# Reading a nanobody interface on AlpA

The target is AlpA, a phage transcriptional regulator from Desulfovibrio: MTTHEIMAIPPAIPLEGFVRTKQVLQMFPIGRTTLWRKIRAGKFPKPRKLGPKTSVWDVAELRALKDSIMREDGNEQF

The starting binder is a nanobody (VHH): QVQLQESGGGLVQAGSSLRLACAATGSDDLIIRMGWYRQAPGKQRGMVAIIGLFGGPEYADSVKGRFTISRDNAKNTVYLQMNSLKPEDTATYYCHARMLTDYSGGPKFEDYWGQGTQVTVSS

Predicted starting complex, target first:
């Protein structure tokens, strides 16, 4: 019996290499429009463009950023 | 300039509900945490509820099961649904946001506070 996926499974996030927009939004749950607005404002890491419609990010850079945010999120400060 | 605009406070009877909202404007910085703190006269400001970009919500023990925090990242807004209000919930409620203000030379963070909104719960 052929098994079909019941729901779409987002691409896995590799330990190294590059990721695309869907994987970035899995790592940073901020919405697609918000992501691009922040990139244009210089408030989120810019992708490398491999073509007019193909943007990739270094996953190590994104993981380092996420790790830094998670460390800071654990600090209580007024 | 960053502004945190609070709304939804007021005077209510015990057992009632209120919903607070706080919208952050004036910056495109990534908001890594938002939350609510409260201060009654003669008391220190204390955490009520916080919610991080990656972590689930966290609550003070005194409000668990009665208050629910939620976040709309597209609107840079945090909400506090306050159910089963008690007189001891009477306080000025302050919105807080922690923002990532720089990431390229190592991450830097800044804290911002709202002006406060009064919640008064009468018996």
């Amino acid at each position: 019996m052929t098994t079909h996926e019941i729901m779409a499974i987002p691409p896995a996030i590799p330990l190294e290499g590059f990721v695309r927009t869907k994987q970035v939004l899995q790592m940073f749950p901020i919405g697609r429009t918000t992501l691009w607005r922040k990139i244009r404002a210089g408030k989120f890491p810019k992708p490398r463009k491999l073509g007019p419609k193909t943007s990739v990010w270094d996953v190590a850079e994104l993981r380092a950023l996420k790790d830094s945010i998670m460390r800071e999120d654990g600090n209580e400060q007024f | 300039q960053v502004q945190l605009q609070e709304s939804g406070g007021g005077l209510v009877q015990a057992g009632s509900s209120l919903r607070l909202a706080c919208a952050a404007t004036g910056s495109d910085d990534l908001i890594i945490r938002m939350g609510w703190y409260r201060q009654a006269p003669g008391k220190q400001r204390g955490m009520v509820a916080i919610i991080g970009l990656f972590g689930g919500p966290e609550y003070a023990d005194s409000v668990k099961g009665r208050f629910t925090i939620s976040r709309d990242n597209a609107k840079n807004t945090v909400y506090l649904q306050m159910n089963s209000l008690k007189p001891e919930d009477t306080a000025t409620y302050y919105c807080h946001a922690r923002m990532l203000t720089d990431y390229s030379g190592g991450p830097k963070f800044e804290d911002y506070w709202g002006q406060g909104t009064q919640v008064t719960v009468s018996s």

Residues are numbered sequentially along each chain, not by an antibody scheme. The site includes a hydrophobic patch (target F28, P29, I30, L65, I69, M70), a basic edge (R37, K38, K43) and an acidic stretch (E72, D73, E76) leading to F78. All structures here are modeled, so every effect on binding is a prediction rather than a measurement.

Each design is built from, and compared with, the best so far, called the working design.

## Contacts across the three binding loops

How do D to W at position 29 and D to F at position 111 together change affinity? Prediction: they probably leave it unchanged, and neither is kept. In CDR1, W29 loses the salt bridge to target K43 but still rests against it and keeps the backbone hydrogen bond to K38. In CDR3, F111 only grazes the target's tail, as D111 does, so its ring has little to bury.

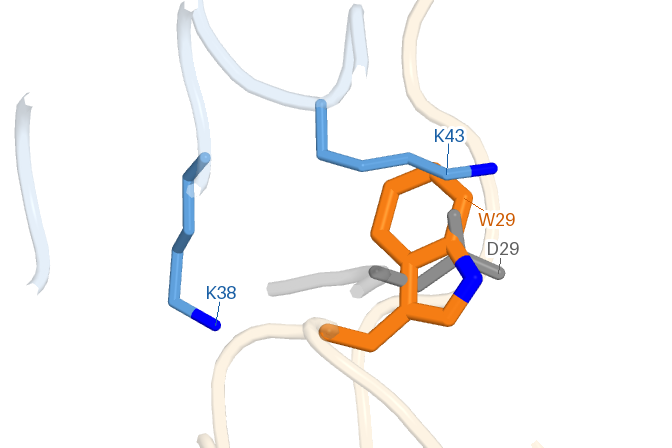
D to W at position 29 beside target K38 and K43, with the old side chain gray, the new one orange and target residues blue. Throughout, dashed lines are the polar contacts of just the one model drawn; the text follows the consensus of the predictions, so the two can differ.

Is R to Y at position 98 better, worse or a tie? Prediction: worse. This CDR3 arginine forms a salt bridge with target E72 and hydrogen bonds to its backbone and to Q77. The tyrosine variant cannot be placed reliably, but losing a positive charge beside an acidic stretch is a plausible cause.

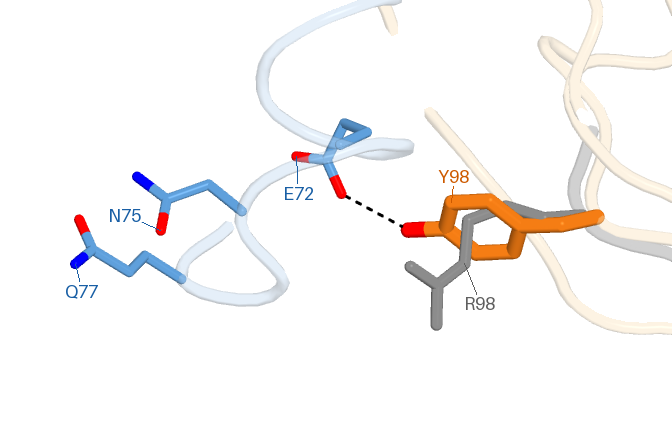
R to Y at position 98, with target E72, N75 and Q77.

How does F to L at position 109 stack up against the working design? Prediction: far behind it. The CDR3 phenylalanine lies against target I69 and E72. No dependable pose emerges with leucine, which is also hydrophobic but may be too small to replace the broad ring.

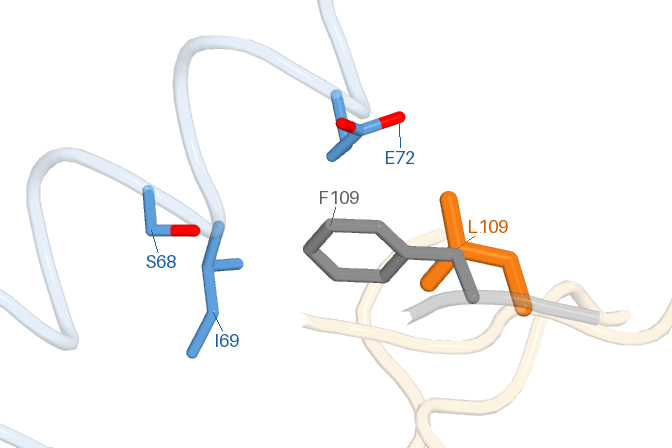
F to L at position 109, with target S68, I69 and E72.

What do D to E at position 28 and I to L at position 32 do to affinity? Prediction: they probably lower it sharply. In CDR1, D28 pairs with target R37 and contacts K38 and A41, while I32 sits against I69 and E72. Both substitutions preserve chemistry while altering shape. The variant's placement is uncertain, and blame cannot be divided between them.

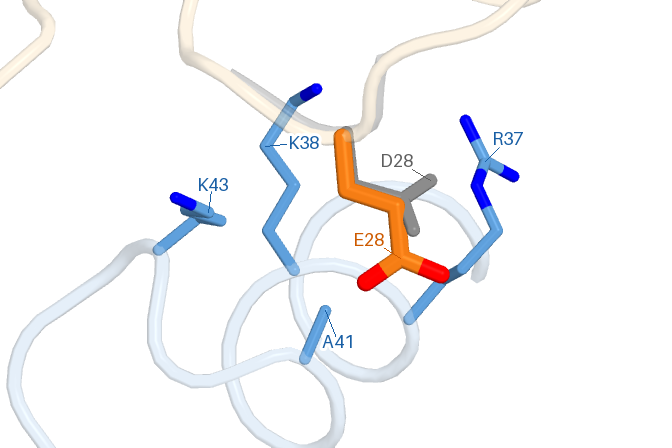
D to E at position 28, laid onto the earlier pose, with target R37, K38, A41 and K43.

Which tag fits L to R at position 53: better, worse or tie? Prediction: worse, by a wide margin. This CDR2 leucine touches target P29. The arginine variant yields no trustworthy pose; a long, charged side chain probably suits this nonpolar spot poorly.

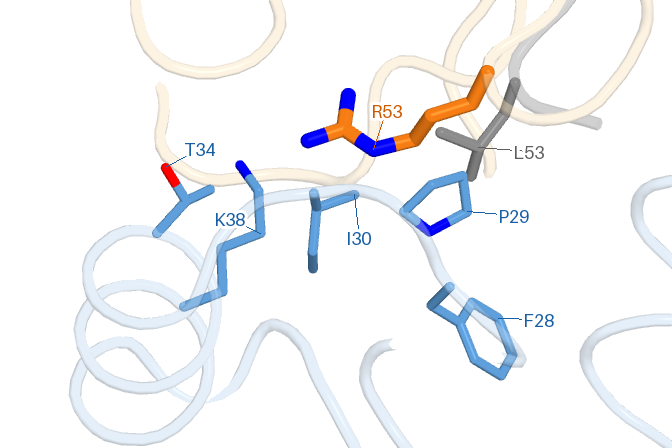
L to R at position 53, laid onto the earlier pose, with target F28, P29, I30, T34 and K38.

Where does R to M at position 33 stand against the working design? Prediction: behind it. This CDR1 arginine hydrogen bonds to the target backbone at E72, D73 and N75 and forms a salt bridge with D73. Methionine offers length without charge or hydrogen bond donors, which may explain the loss, though its pose is unresolved. The starting sequence remains the working design.

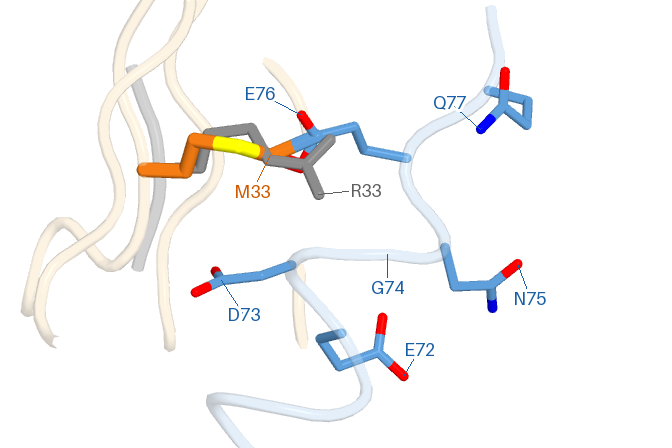
R to M at position 33, with the target stretch from E72 to Q77.

## Along CDR3

How does G to D at position 106 change affinity? Prediction: it probably raises it, and this becomes the working design. Neither residue holds a steady contact with the target, but the pose shifts. Binder D29 trades its backbone hydrogen bond to target K38 for a salt bridge, and binder L30 meets target F28. The effect seems indirect, perhaps through the shape of CDR3.

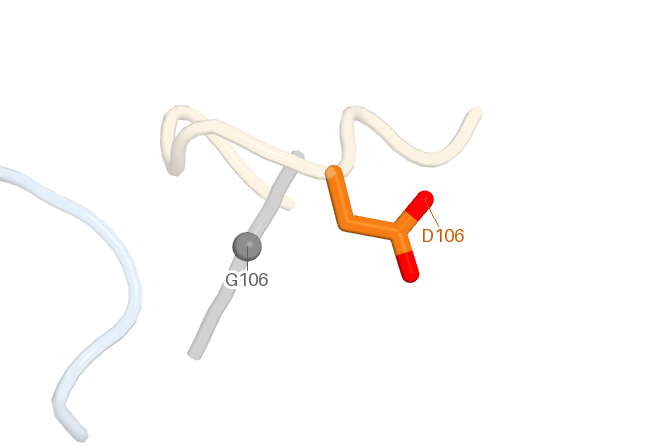
G to D at position 106, with the old binder laid onto the new pose and no target residue close enough to draw.

Is D to Y at position 102 better, worse or a tie? Prediction: worse. In the working design, D102 lies against target K43, a favorable neighbor for an acid. Tyrosine finds no lasting contact, and the binder shifts, losing the salt bridge from its D29 to target K38.

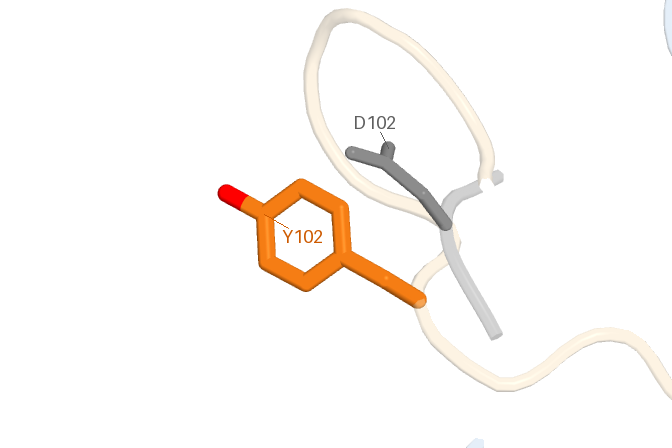
D to Y at position 102, with the old binder laid onto the new pose and no target residue within drawing range.

How does R to F at position 98 compare with the working design? Prediction: it falls behind. R98 now forms salt bridges with target D73 and E76. Phenylalanine merely leans on E72, and the pose moves. Both aromatic replacements lose ground, suggesting that this position needs arginine's charge and hydrogen bonding.

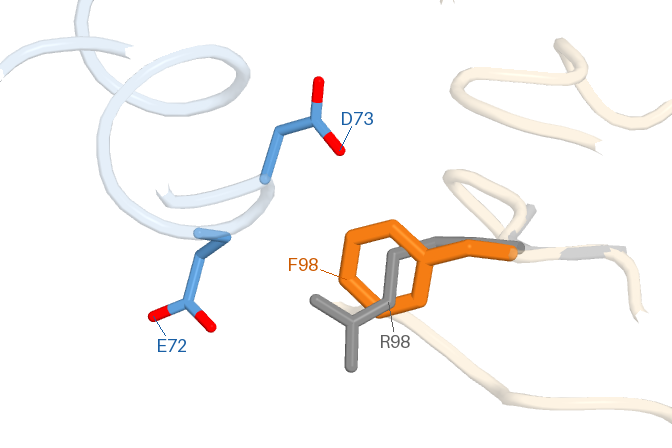
R to F at position 98, with the old binder laid onto the new pose, near target E72 and D73.

## Around target D73 and the loop edges

How do I to T at position 32 and G to R at position 55 change affinity? Prediction: they probably raise it, and both enter the working design. Where I32 only touches target D73, T32 hydrogen bonds to it. R55 in CDR2 brushes target M70 and G74, placing positive charge near the acidic stretch. Binder R33 and R98 gain hydrogen bonds to the D73 backbone, though R33 loses its salt bridge there. Neither substitution can be credited alone.

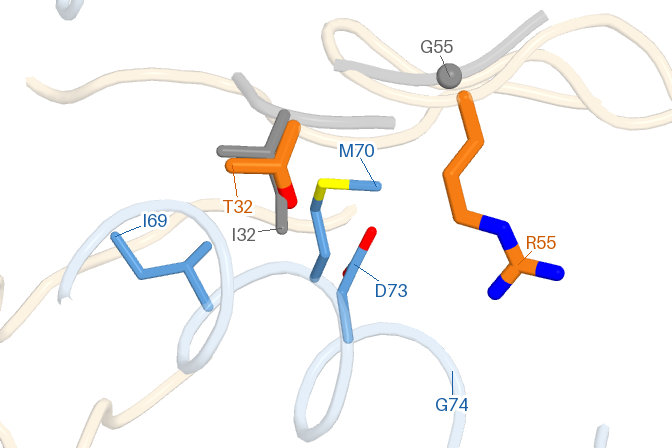
I to T at position 32 and G to R at position 55, with target I69, M70, D73 and G74.

Which tag fits G to D at position 105: better, worse or tie? Prediction: tie, so glycine stays. The backbone of G105 hydrogen bonds to target S68, whereas aspartate only skims L65 and S68. Binder Y103 gains contact with target F28 while binder F54 loses I69, so small changes may cancel.

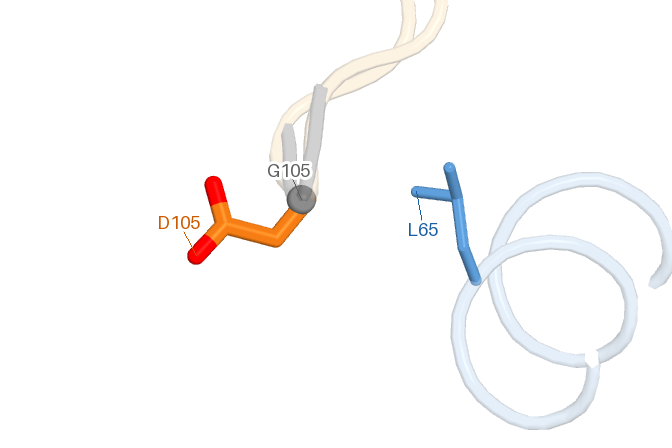
G to D at position 105, with target L65.

How does D to E at position 28 alone stack up against the working design? Prediction: roughly level, and it is not kept. D28 hardly reaches the target in this pose, while the longer glutamate forms a salt bridge with R37, perhaps too exposed to add much. This casts suspicion on leucine 32 in the earlier pairing, although the background has since changed.

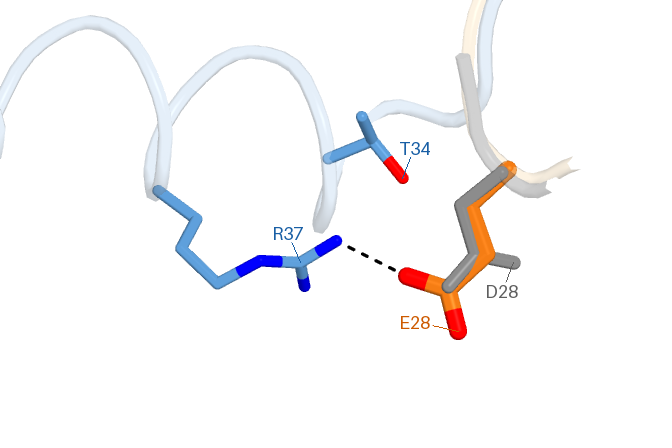
D to E at position 28, with target T34 and R37.

What do E to K at position 58 and D to G at position 102 do to affinity? Prediction: they probably lower it. In CDR2, K58 gains a salt bridge to target E76 where glutamate has no stable contact. However, G102 gives up target K43, the pose shifts, and binder T32 loses its hydrogen bond to target D73. The loss echoes the tyrosine at 102, but the two substitutions are not separated.

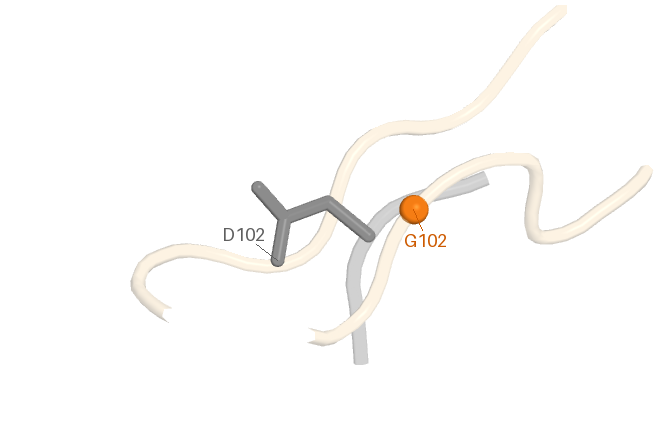
D to G at position 102, with the old binder laid onto the new pose and no target residue near enough to show.

Is S to G at position 104 better, worse or a tie? Prediction: better, making this the working design. Serine only grazes target K43 and L65, and glycine makes no steady contact. The pose shifts, bringing binder D28 to target K38 and A41, and binder D29 against K43. Similar shifts accompany losing designs, so these contacts do not explain the gain; glycine may let CDR3 bend more comfortably.

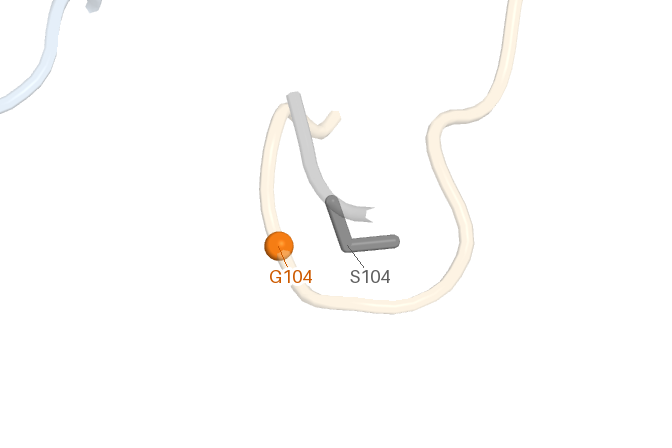
S to G at position 104, with the old binder laid onto the new pose and no target residue close enough to draw.

## Near target P29 and the basic edge

How does L to D at position 30 compare with the working design? Prediction: far behind it. The CDR1 leucine lightly touches target I30, K38 and I69. Aspartate forms salt bridges with target K38 and K43, but binder D28 and D29 lose contacts along that edge. The new pairings may not repay the cost of putting a charge beside the hydrophobic patch.

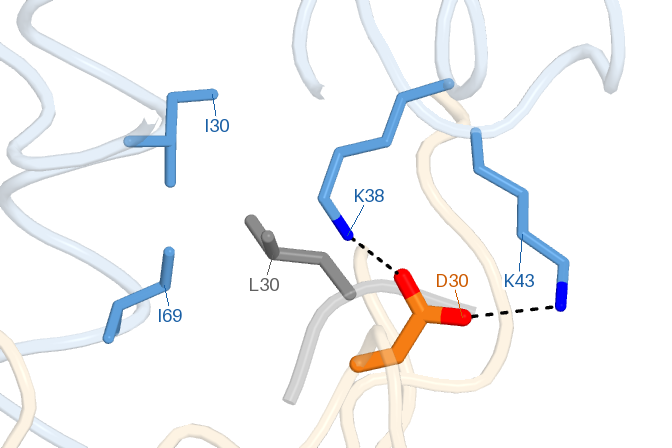
L to D at position 30, with target I30, K38, K43 and I69.

How does L to F at position 53 change affinity? Prediction: it probably lowers it. Leucine now nestles against target P29 and I30, whereas phenylalanine keeps only P29 and the binder shifts. Together with the arginine result, this suggests a spot with little room for larger side chains.

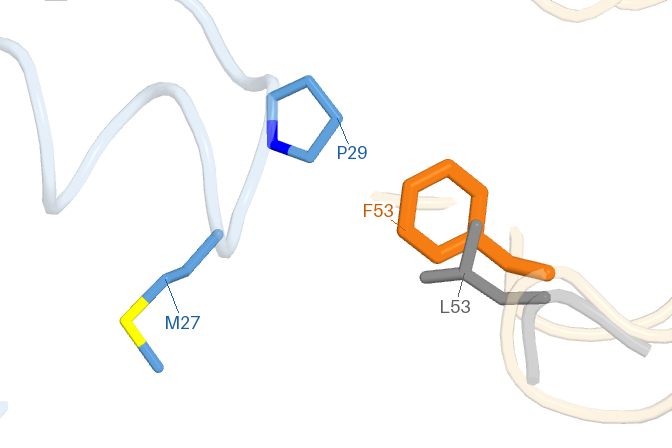
L to F at position 53, with the old binder laid onto the new pose, near target M27 and P29.

Which tag fits D to Q at position 28: better, worse or tie? Prediction: tie, so aspartate stays. Glutamine preserves the backbone hydrogen bond to target K38 and the contact with A41. Neither requires a charge, which probably explains the tolerance.

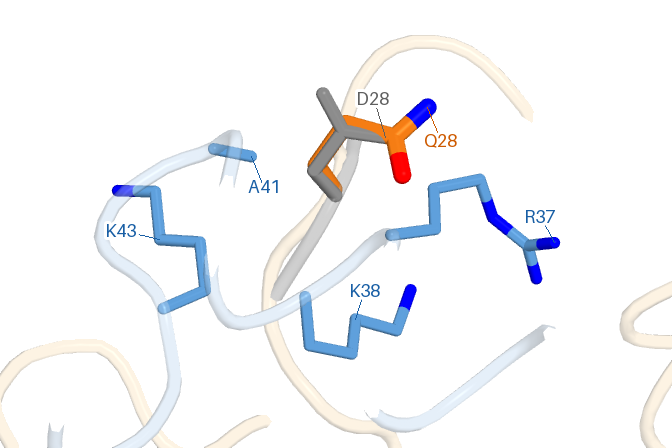
D to Q at position 28, with target R37, K38, A41 and K43.

How does Y to I at position 103 stack up against the working design? Prediction: roughly level, and tyrosine is retained. This CDR3 residue covers target K43, F44, P45 and L65, and isoleucine keeps all but L65. Nonpolar bulk seems to matter more here than the ring or its hydroxyl.

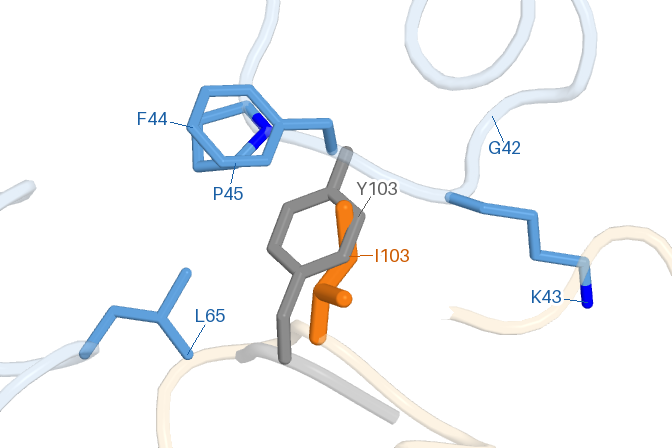
Y to I at position 103, with target G42, K43, F44, P45 and L65.

## What the target favors

The best design overall carries I to T at position 32, G to R at position 55, S to G at position 104 and G to D at position 106. It is predicted to bind far better than the start, with a confidently modeled interface.

Its sequence is: QVQLQESGGGLVQAGSSLRLACAATGSDDLITRMGWYRQAPGKQRGMVAIIGLFRGPEYADSVKGRFTISRDNAKNTVYLQMNSLKPEDTATYYCHARMLTDYGGDPKFEDYWGQGTQVTVSS

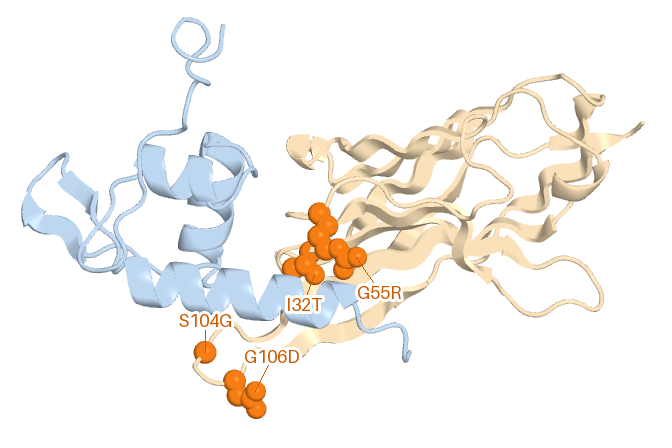
The whole final complex, with the target pale blue, the binder pale orange and side chains that differ from the start as orange spheres.

On the hydrophobic patch, the predictions favor well-fitted nonpolar side chains: binder L53 against target P29 and I30, binder F109 against I69 and E72, and binder L30 nearby. Binder F54 spans this patch and framework Y37 and W113 meet target F78, though none is tested by substitution.

Along the acidic stretch, they favor arginines at binder positions 33 and 98, which combine salt bridges with hydrogen bonds to the target backbone. Binder T32 and R55 are favored as a pair. In CDR3, G104 and D106 appear to help indirectly, D102 seems worth keeping, and position 103 accepts tyrosine or isoleucine. Binder position 28, at the basic edge, tolerates aspartate, glutamate or glutamine.

The predictions argue against removing the arginine at 33 or 98, shrinking F109, enlarging L53 or putting an acid at binder position 30. They give little reason to chase extra salt bridges at the rim, especially at the expense of hydrophobic fit.